Nanobody design against ribosome-binding factor A

A phenylalanine in a surface loop, flanked by a cysteine and a short strand, is the landmark of this site on ribosome-binding factor A from Oscillospiraceae. The binder is a 117-residue nanobody. All structures and outcomes here are computed predictions, and none comes from an experiment.

Target: MASTKIERLNEDIKRELISIVSQMKDPRLDCFLTIMRVETAPDLTNAKVHISVLEGDQACEDAIKALKKGQGFIRGELSKRLHIKRSPEFTFVKDEGAAYAQKINEILRNINKNDN

Starting nanobody: EVQLVESGGGLVQPGGSLRLSCAASGGTIGNKPTGWFRQAPGKEREFVAAINLRAGKTAYADSVKGRFTISADNSKNTAYLQMNSLKPEDTAVYYCAKDSRANDFDWGQGTLVTVSS

Predicted structure:
């Protein structure tokens, strides 16, 4: 069984978005932000990006506004890194499906203290 | 890589106060948010407070607003959590965290706070 091209693209986009967002200077992105998942439309024109911010809903909404403002930069960087002609248009939304524990556990699993 | 060491935990009576410290090394706390989280036995780790010195902003969980105050001292590269009016429900291991990049934060080892008669 092979992964779909869309599933692979979603993981590639997520990885690159994590890096791109971490380099952005907007103060509203100076928060405990996690990109939970990326859902790209089959025609590759649009993608939904699910965001979690541990500080709470207001900080999350502020981060989403910053990401929307920076969409041109994000799409430009993504096209370069993934070697694609045109990045999807991103819709950044608050993640509604993950329990708070799941958000924390994802962060903890990413801690690299030479054990994980 | 920033290393974080929490201290100041202990046993305290309900209504009492404690001050937690989070000393950072290998990097500065002033360039990215620093936060406190806690985990009670058998429960999920939850957000407590965060400070962003560059933006001049703080955030608190609803359960601690008005009782806890987060602060930071750049000269000592240390963040603090002043905990007043402590309740038994505040009993937990308290963890300091520092934002380094999306999806990937630095964590301390934790300090135990027990609020009991």
């Amino acid at each position: 069984m092979a992964s779909t091209k869309i599933e692979r693209l979603n993981e590639d986009i997520k990885r690159e978005l994590i890096s791109i967002v971490s380099q952005m200077k907007d103060p509203r992105l100076d928060c405990f932000l996690t990109i939970m998942r990326v859902e790209t439309a089959p025609d590759l024109t649009n993608a939904k990006v699910h965001i979690s911010v541990l500080e709470g809903d207001q900080a999350c909404e502020d981060a989403i506004k910053a990401l929307k403002k920076g969409q041109g930069f994000i799409r430009g960087e993504l096209s370069k890194r993934l070697h694609i002609k045109r990045s999807p248009e991103f819709t950044f939304v608050k993640d509604e499906g993950a329990a708070y524990a799941q958000k924390i556990n994802e962060i903890l699993r990413n801690i690299n203290k030479n054990d994980n | 890589e920033v290393q974080l060491v929490e201290s100041g935990g202990g046993l305290v009576q309900p209504g009492g106060s404690l001050r937690l410290s989070c000393a950072a090394s290998g990097g500065t706390i002033g360039n990215k948010p620093t936060g406190w989280f806690r985990q009670a036995p058998g429960k999920e780790r939850e957000f407590v407070a965060a400070i962003n010195l560059r933006a001049g902003k703080t955030a608190y969980a609803d359960s601690v607003k008005g009782r806890f105050t987060i602060s930071a001292d750049n000269s000592k590269n240390t963040a603090y959590l002043q905990m007043n009016s402590l309740k038994p429900e505040d009993t937990a291991v308290y963890y300091c965290a520092k934002d380094s990049r999306a999806n990937d934060f630095d964590w301390g080892q934790g300090t135990l706070v027990t609020v009991s008669s």

Numbering runs sequentially along each chain, with no antibody scheme. That phenylalanine is the target's Phe32, and the starting binder surrounds it with residues from CDR1, CDR3 and the framework. Each trial changes the template, meaning the best design so far.

Trial 1. G35K replaces a CDR1 glycine that only grazes the target's Phe32. The change renders the binder far less potent in the prediction. No reliable pose emerges, so the reason is an inference: there is probably no room for a long, charged side chain beside the ring.

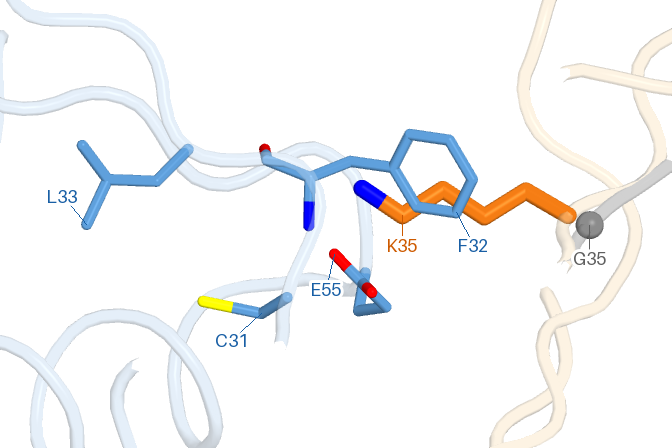
G35K, overlaid on the template's pose near target Cys31, Phe32, Leu33 and Glu55, with the old side chain gray, the new one orange and target residues blue. These views use one predicted model apiece and draw its polar contacts as dashes; the discussion ignores those that don't recur across predictions.

Trial 2. P33A changes a CDR1 proline that rests against the target's Asp30 and Phe32. The predicted affinity exceeds that of the template, and the change is kept. Alanine lies against target Cys31 and Phe32, while binder Lys32 and Arg54 gain hydrogen bonds to the target backbone. Removing the proline ring may let the loop settle more closely.

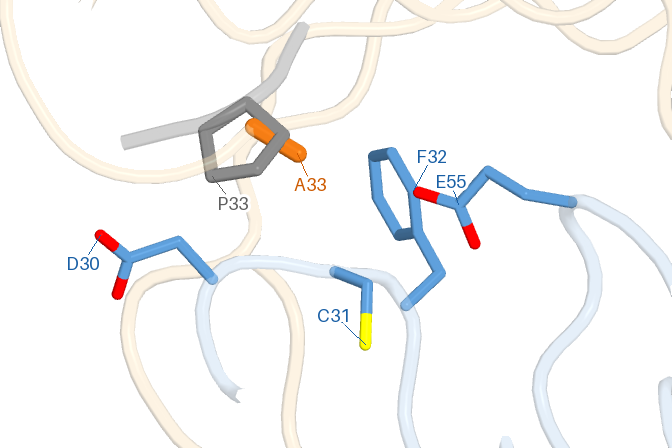
P33A beside target Asp30, Cys31, Phe32 and Glu55.

Trial 3. N52L replaces a CDR2 asparagine that hydrogen-bonds to the backbone of target Asp30. The computed call: far worse. Leucine touches target Asp30, Cys31 and Glu55 but cannot make that bond, and binder Asp99 loses its hold on Cys31. This acidic patch seems to prefer a polar partner.

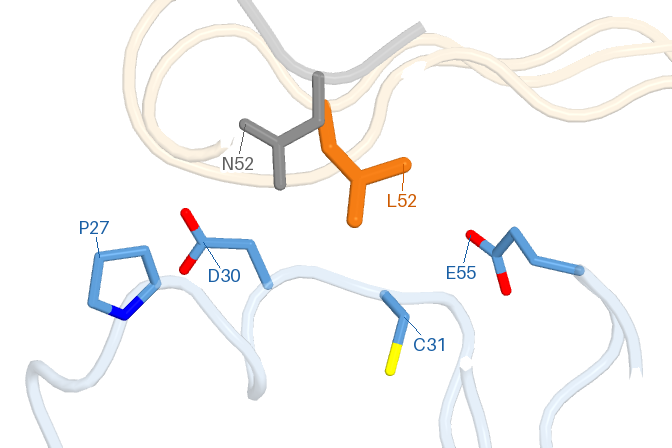
N52L among target Pro27, Asp30, Cys31 and Glu55.

Trial 4. A33N revisits the CDR1 alanine lying against target Cys31 and Phe32. Set against the template, the variant shows inferior predicted binding. Asparagine hydrogen-bonds to target Glu55 and the Asp30 backbone, but the Cys31 contact goes, as does the bond from binder Lys32 to target Ser22. A compact side chain apparently matters more here than added hydrogen bonds.

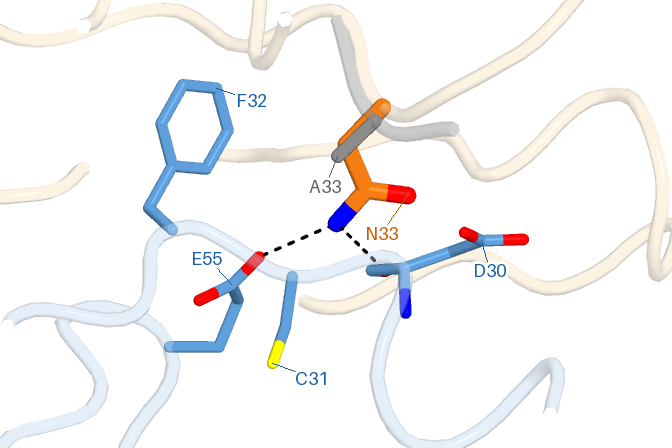
A33N with target Asp30, Cys31, Phe32 and Glu55.

Trial 5. A50P changes a CDR2 alanine in contact with target Phe32 and Glu55. It renders the binder less potent in the model. Proline keeps both contacts, but binder Phe47 and Ala59 lose theirs with Glu55, suggesting that it distorts the surrounding strand.

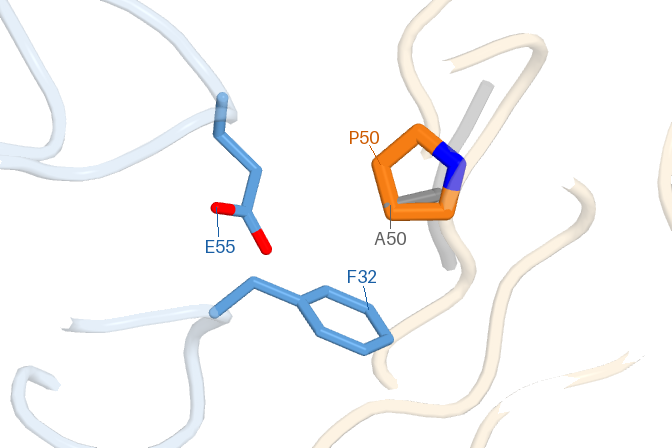
A50P next to target Phe32 and Glu55.

Trial 6. F105K replaces the CDR3 phenylalanine that sits against target Phe32 and Ile107. The predicted affinity trails the template's by a wide margin. The pose shifts, leaving lysine just brushing target Asn112. A charge is probably poorly tolerated between these two hydrophobic residues.

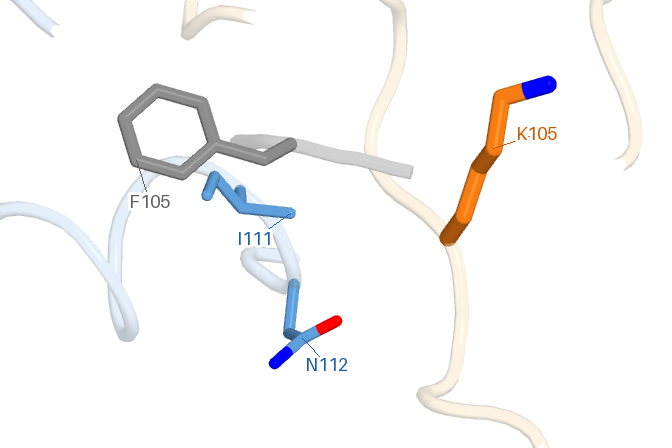
F105K near target Ile111 and Asn112, with the template overlaid on the variant's pose.

Trial 7. D99E+D104S+F105W changes three CDR3 residues. Binder Asp99 touches target Cys31 and Phe32 and bonds to the Cys31 backbone, Asp104 skims target Asn110, and Phe105 meets target Phe32 and Ile107. The computed call: far worse. The model finds no dependable pose. Tryptophan may be too bulky, but no single change can be blamed.

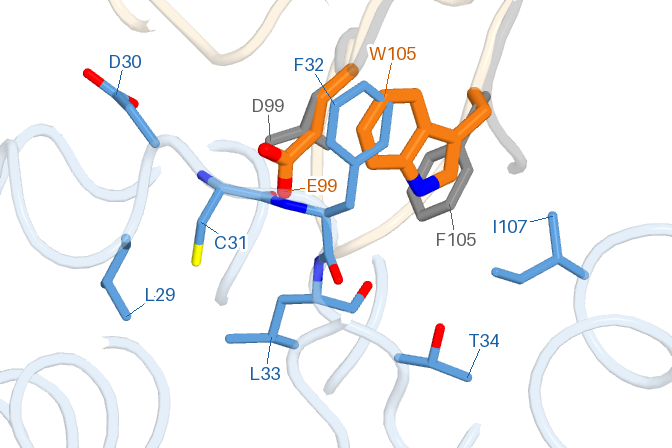
F105W and D99E, overlaid on the template's pose near target Leu29 through Thr34 and Ile107.

Trial 8. D99R reverses the charge of the CDR3 aspartate at target Cys31 and Phe32. Compared with the template, its predicted binding is superior, and it is carried forward. Arginine hydrogen-bonds to the backbone of both Leu29 and Cys31 on the target and stays against Phe32. Its reach and hydrogen-bond donors likely suit these carbonyls, and it removes a negative charge near target Asp30. Binder Asn52 loses its bond to Asp30, so that bond alone is unlikely to explain trial 3.

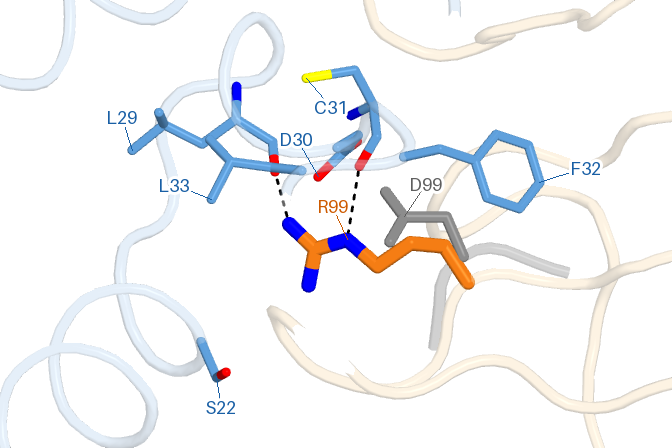
D99R beside target Leu29, Asp30, Cys31 and Phe32.

Trial 9. K57Y changes a CDR2 lysine with no persistent target contact. The binder comes out neither more nor less potent in the prediction, so the template stands. Tyrosine lies against target Glu55 and hydrogen-bonds to it, but losses elsewhere, including the salt bridge from binder Lys32 to target Asp30, may cancel the gain.

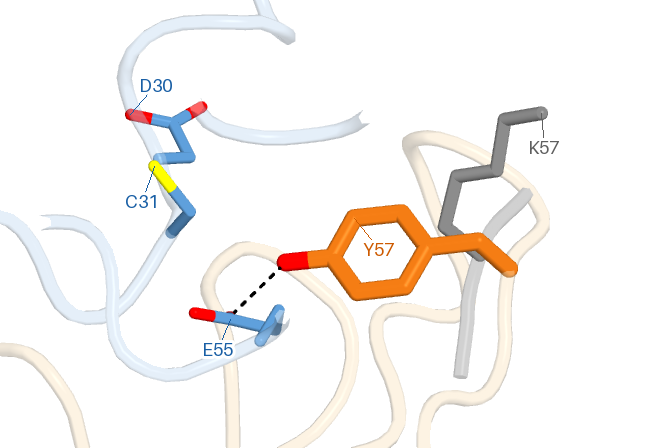
K57Y near target Asp30, Cys31 and Glu55.

Trial 10. K32A shortens the CDR1 lysine that forms that salt bridge with target Asp30. The predicted affinity roughly equals the template's, and lysine stays. Alanine hardly reaches Asp30, while binder Asn52 regains its bond to that residue's backbone. The bridge appears dispensable, perhaps because other contacts compensate.

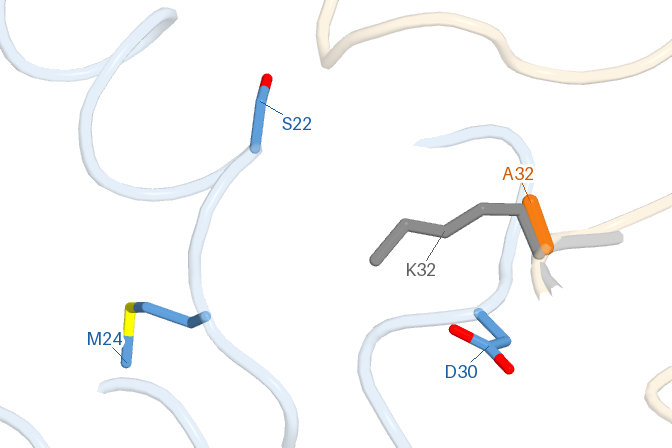
K32A with target Ser22, Met24 and Asp30.

Trial 11. A102V enlarges a CDR3 alanine that touches target Ile18 and hydrogen-bonds through its backbone to target Ser22. The computed call: better, and this becomes the template. Valine keeps both interactions and adds packing against target Val21, Ser22, Leu33 and Ile35. It probably fills a hydrophobic hollow between helix and strand that alanine leaves partly empty.

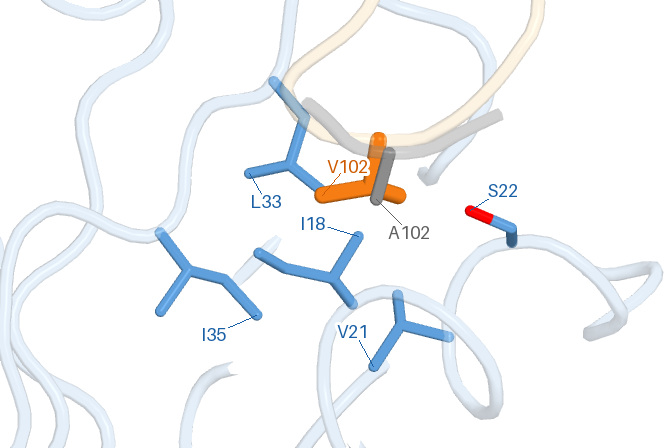
A102V among target Ile18, Val21, Ser22, Leu33 and Ile35.

Trial 12. R101Y+N103S+D104A changes three CDR3 residues. Binder Arg101 touches target Ser22, and Asp104 skims target Asn110 and Ile111. Binder Asn103 lies against target Ile18, Thr34 and Ile35 and hydrogen-bonds to Leu33, Ile35 and Asn110. The variant's predicted binding is inferior to the template's. Tyrosine adds contact with Ile18, and alanine remains peripheral. Serine keeps the hydrogen bonds but no longer packs against Ile35, a possible cause that this trial cannot isolate.

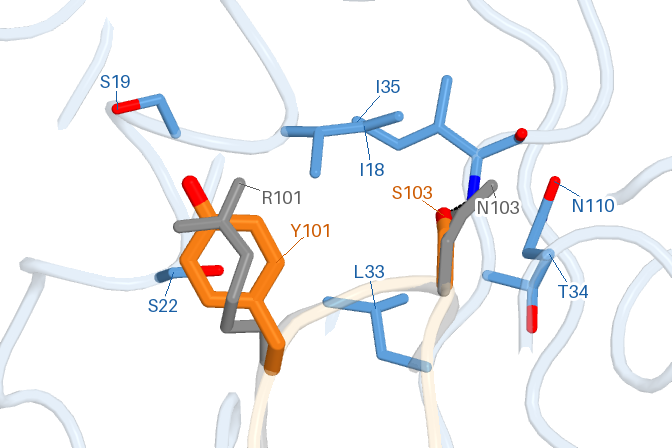
N103S and R101Y near target Ile18, Ser22, Leu33, Thr34, Ile35 and Asn110.

Trial 13. T34S+N103Q+D104H combines a change at the binder's CDR1 Thr34, which grazes target Phe32, with new substitutions at the strand-binding Asn103 and peripheral Asp104. Together they render the binder less potent in the model. Serine still only grazes Phe32, and histidine reaches target Asn114. Glutamine loses the Ile35 packing and the bond to Asn110. Asparagine may be just the right length, though neither of its replacements is tested alone.

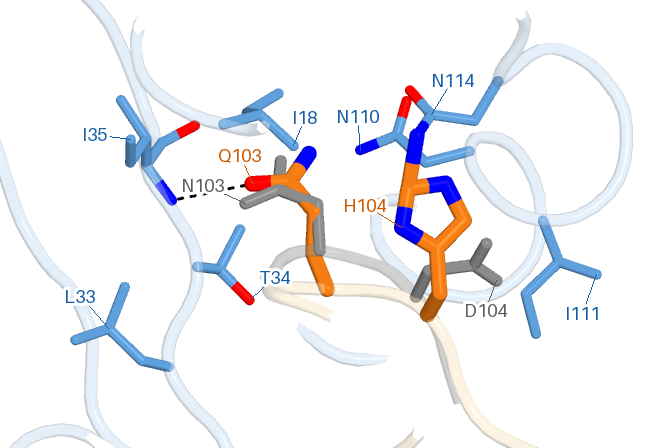
N103Q and D104H near target Ile18, Leu33, Thr34, Ile35, Asn110 and Asn114.

Trial 14. A97R replaces an alanine at the base of CDR3 that sits against target Phe32. The predicted affinity falls far below the template's. Arginine scarcely touches the ring, and binder Ala33 loses contact with it too. As in trial 1, a long, charged side chain seems to disrupt the pocket around Phe32.

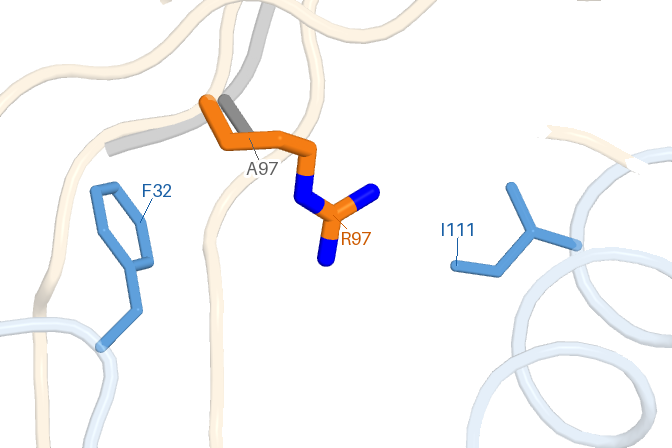
A97R with target Phe32 and Ile111.

Trial 15. T34V+D104Y+F105M changes binder Thr34 and Asp104, both marginal contacts, and Phe105, which meets target Phe32, Leu54 and Ile107. The computed call: better, and all three are kept. Valine remains marginal, tyrosine rests on target Asn110, and methionine retains Phe32 and Ile107. Binder Lys32 also recovers the salt bridge to target Asp30 that it lost in trial 11. A flexible hydrophobic side chain may fit well at 105, but the credit belongs to the set.

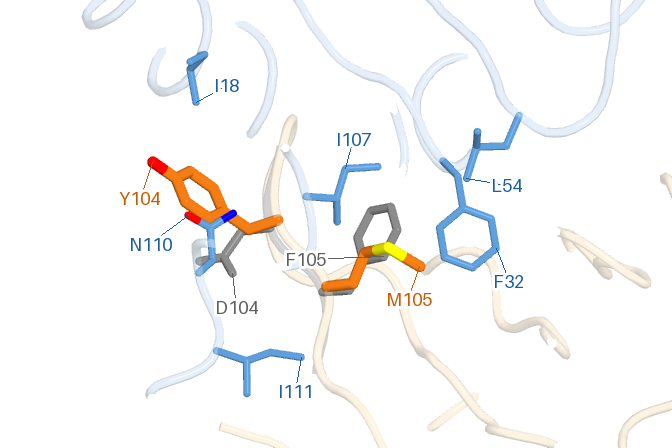
F105M and D104Y near target Phe32, Leu54, Ile107, Asn110 and Ile111.

Trial 16. Y104S removes the CDR3 ring that rests on target Asn110. Set against the template, the variant's predicted binding is indistinguishable, and tyrosine stays. Serine makes no lasting contact, which suggests that the previous gain does not depend on the tyrosine ring.

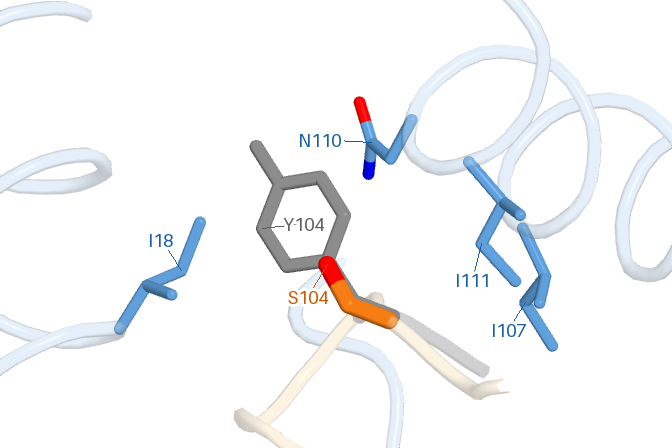
Y104S near target Ile18, Ile107, Asn110 and Ile111.

The best design is that of trial 15, carrying P33A+T34V+D99R+A102V+D104Y+F105M. Its predicted binding is far better than the starting nanobody's, and its interface is modelled with confidence.

Final nanobody: EVQLVESGGGLVQPGGSLRLSCAASGGTIGNKAVGWFRQAPGKEREFVAAINLRAGKTAYADSVKGRFTISADNSKNTAYLQMNSLKPEDTAVYYCAKRSRVNYMDWGQGTLVTVSS

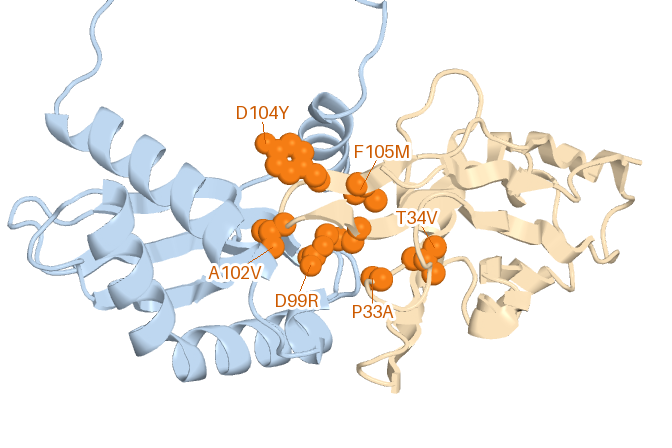
The final complex, with the target pale blue, the binder pale orange and side chains that differ from the start as orange spheres.

The predictions favor a snug pocket around target Phe32, with small residues at binder positions 33, 35, 50 and 97 and a hydrophobic one, methionine or phenylalanine, at 105. Along the target's Leu29 to Cys31 stretch, they favor hydrogen-bond donors: arginine at binder 99 and asparagine at 52. The hollow by target Ile18, Val21, Leu33 and Ile35 suits valine at binder 102, and asparagine at 103 remains the best-supported partner for the adjoining strand. Binder positions 32, 57 and 104 look tolerant, and extra contacts at the last two bring no clear predicted gain. The changes to avoid are proline at binder 33 or 50, asparagine at 33, leucine at 52 and, above all, long charged side chains at 35, 97 or 105.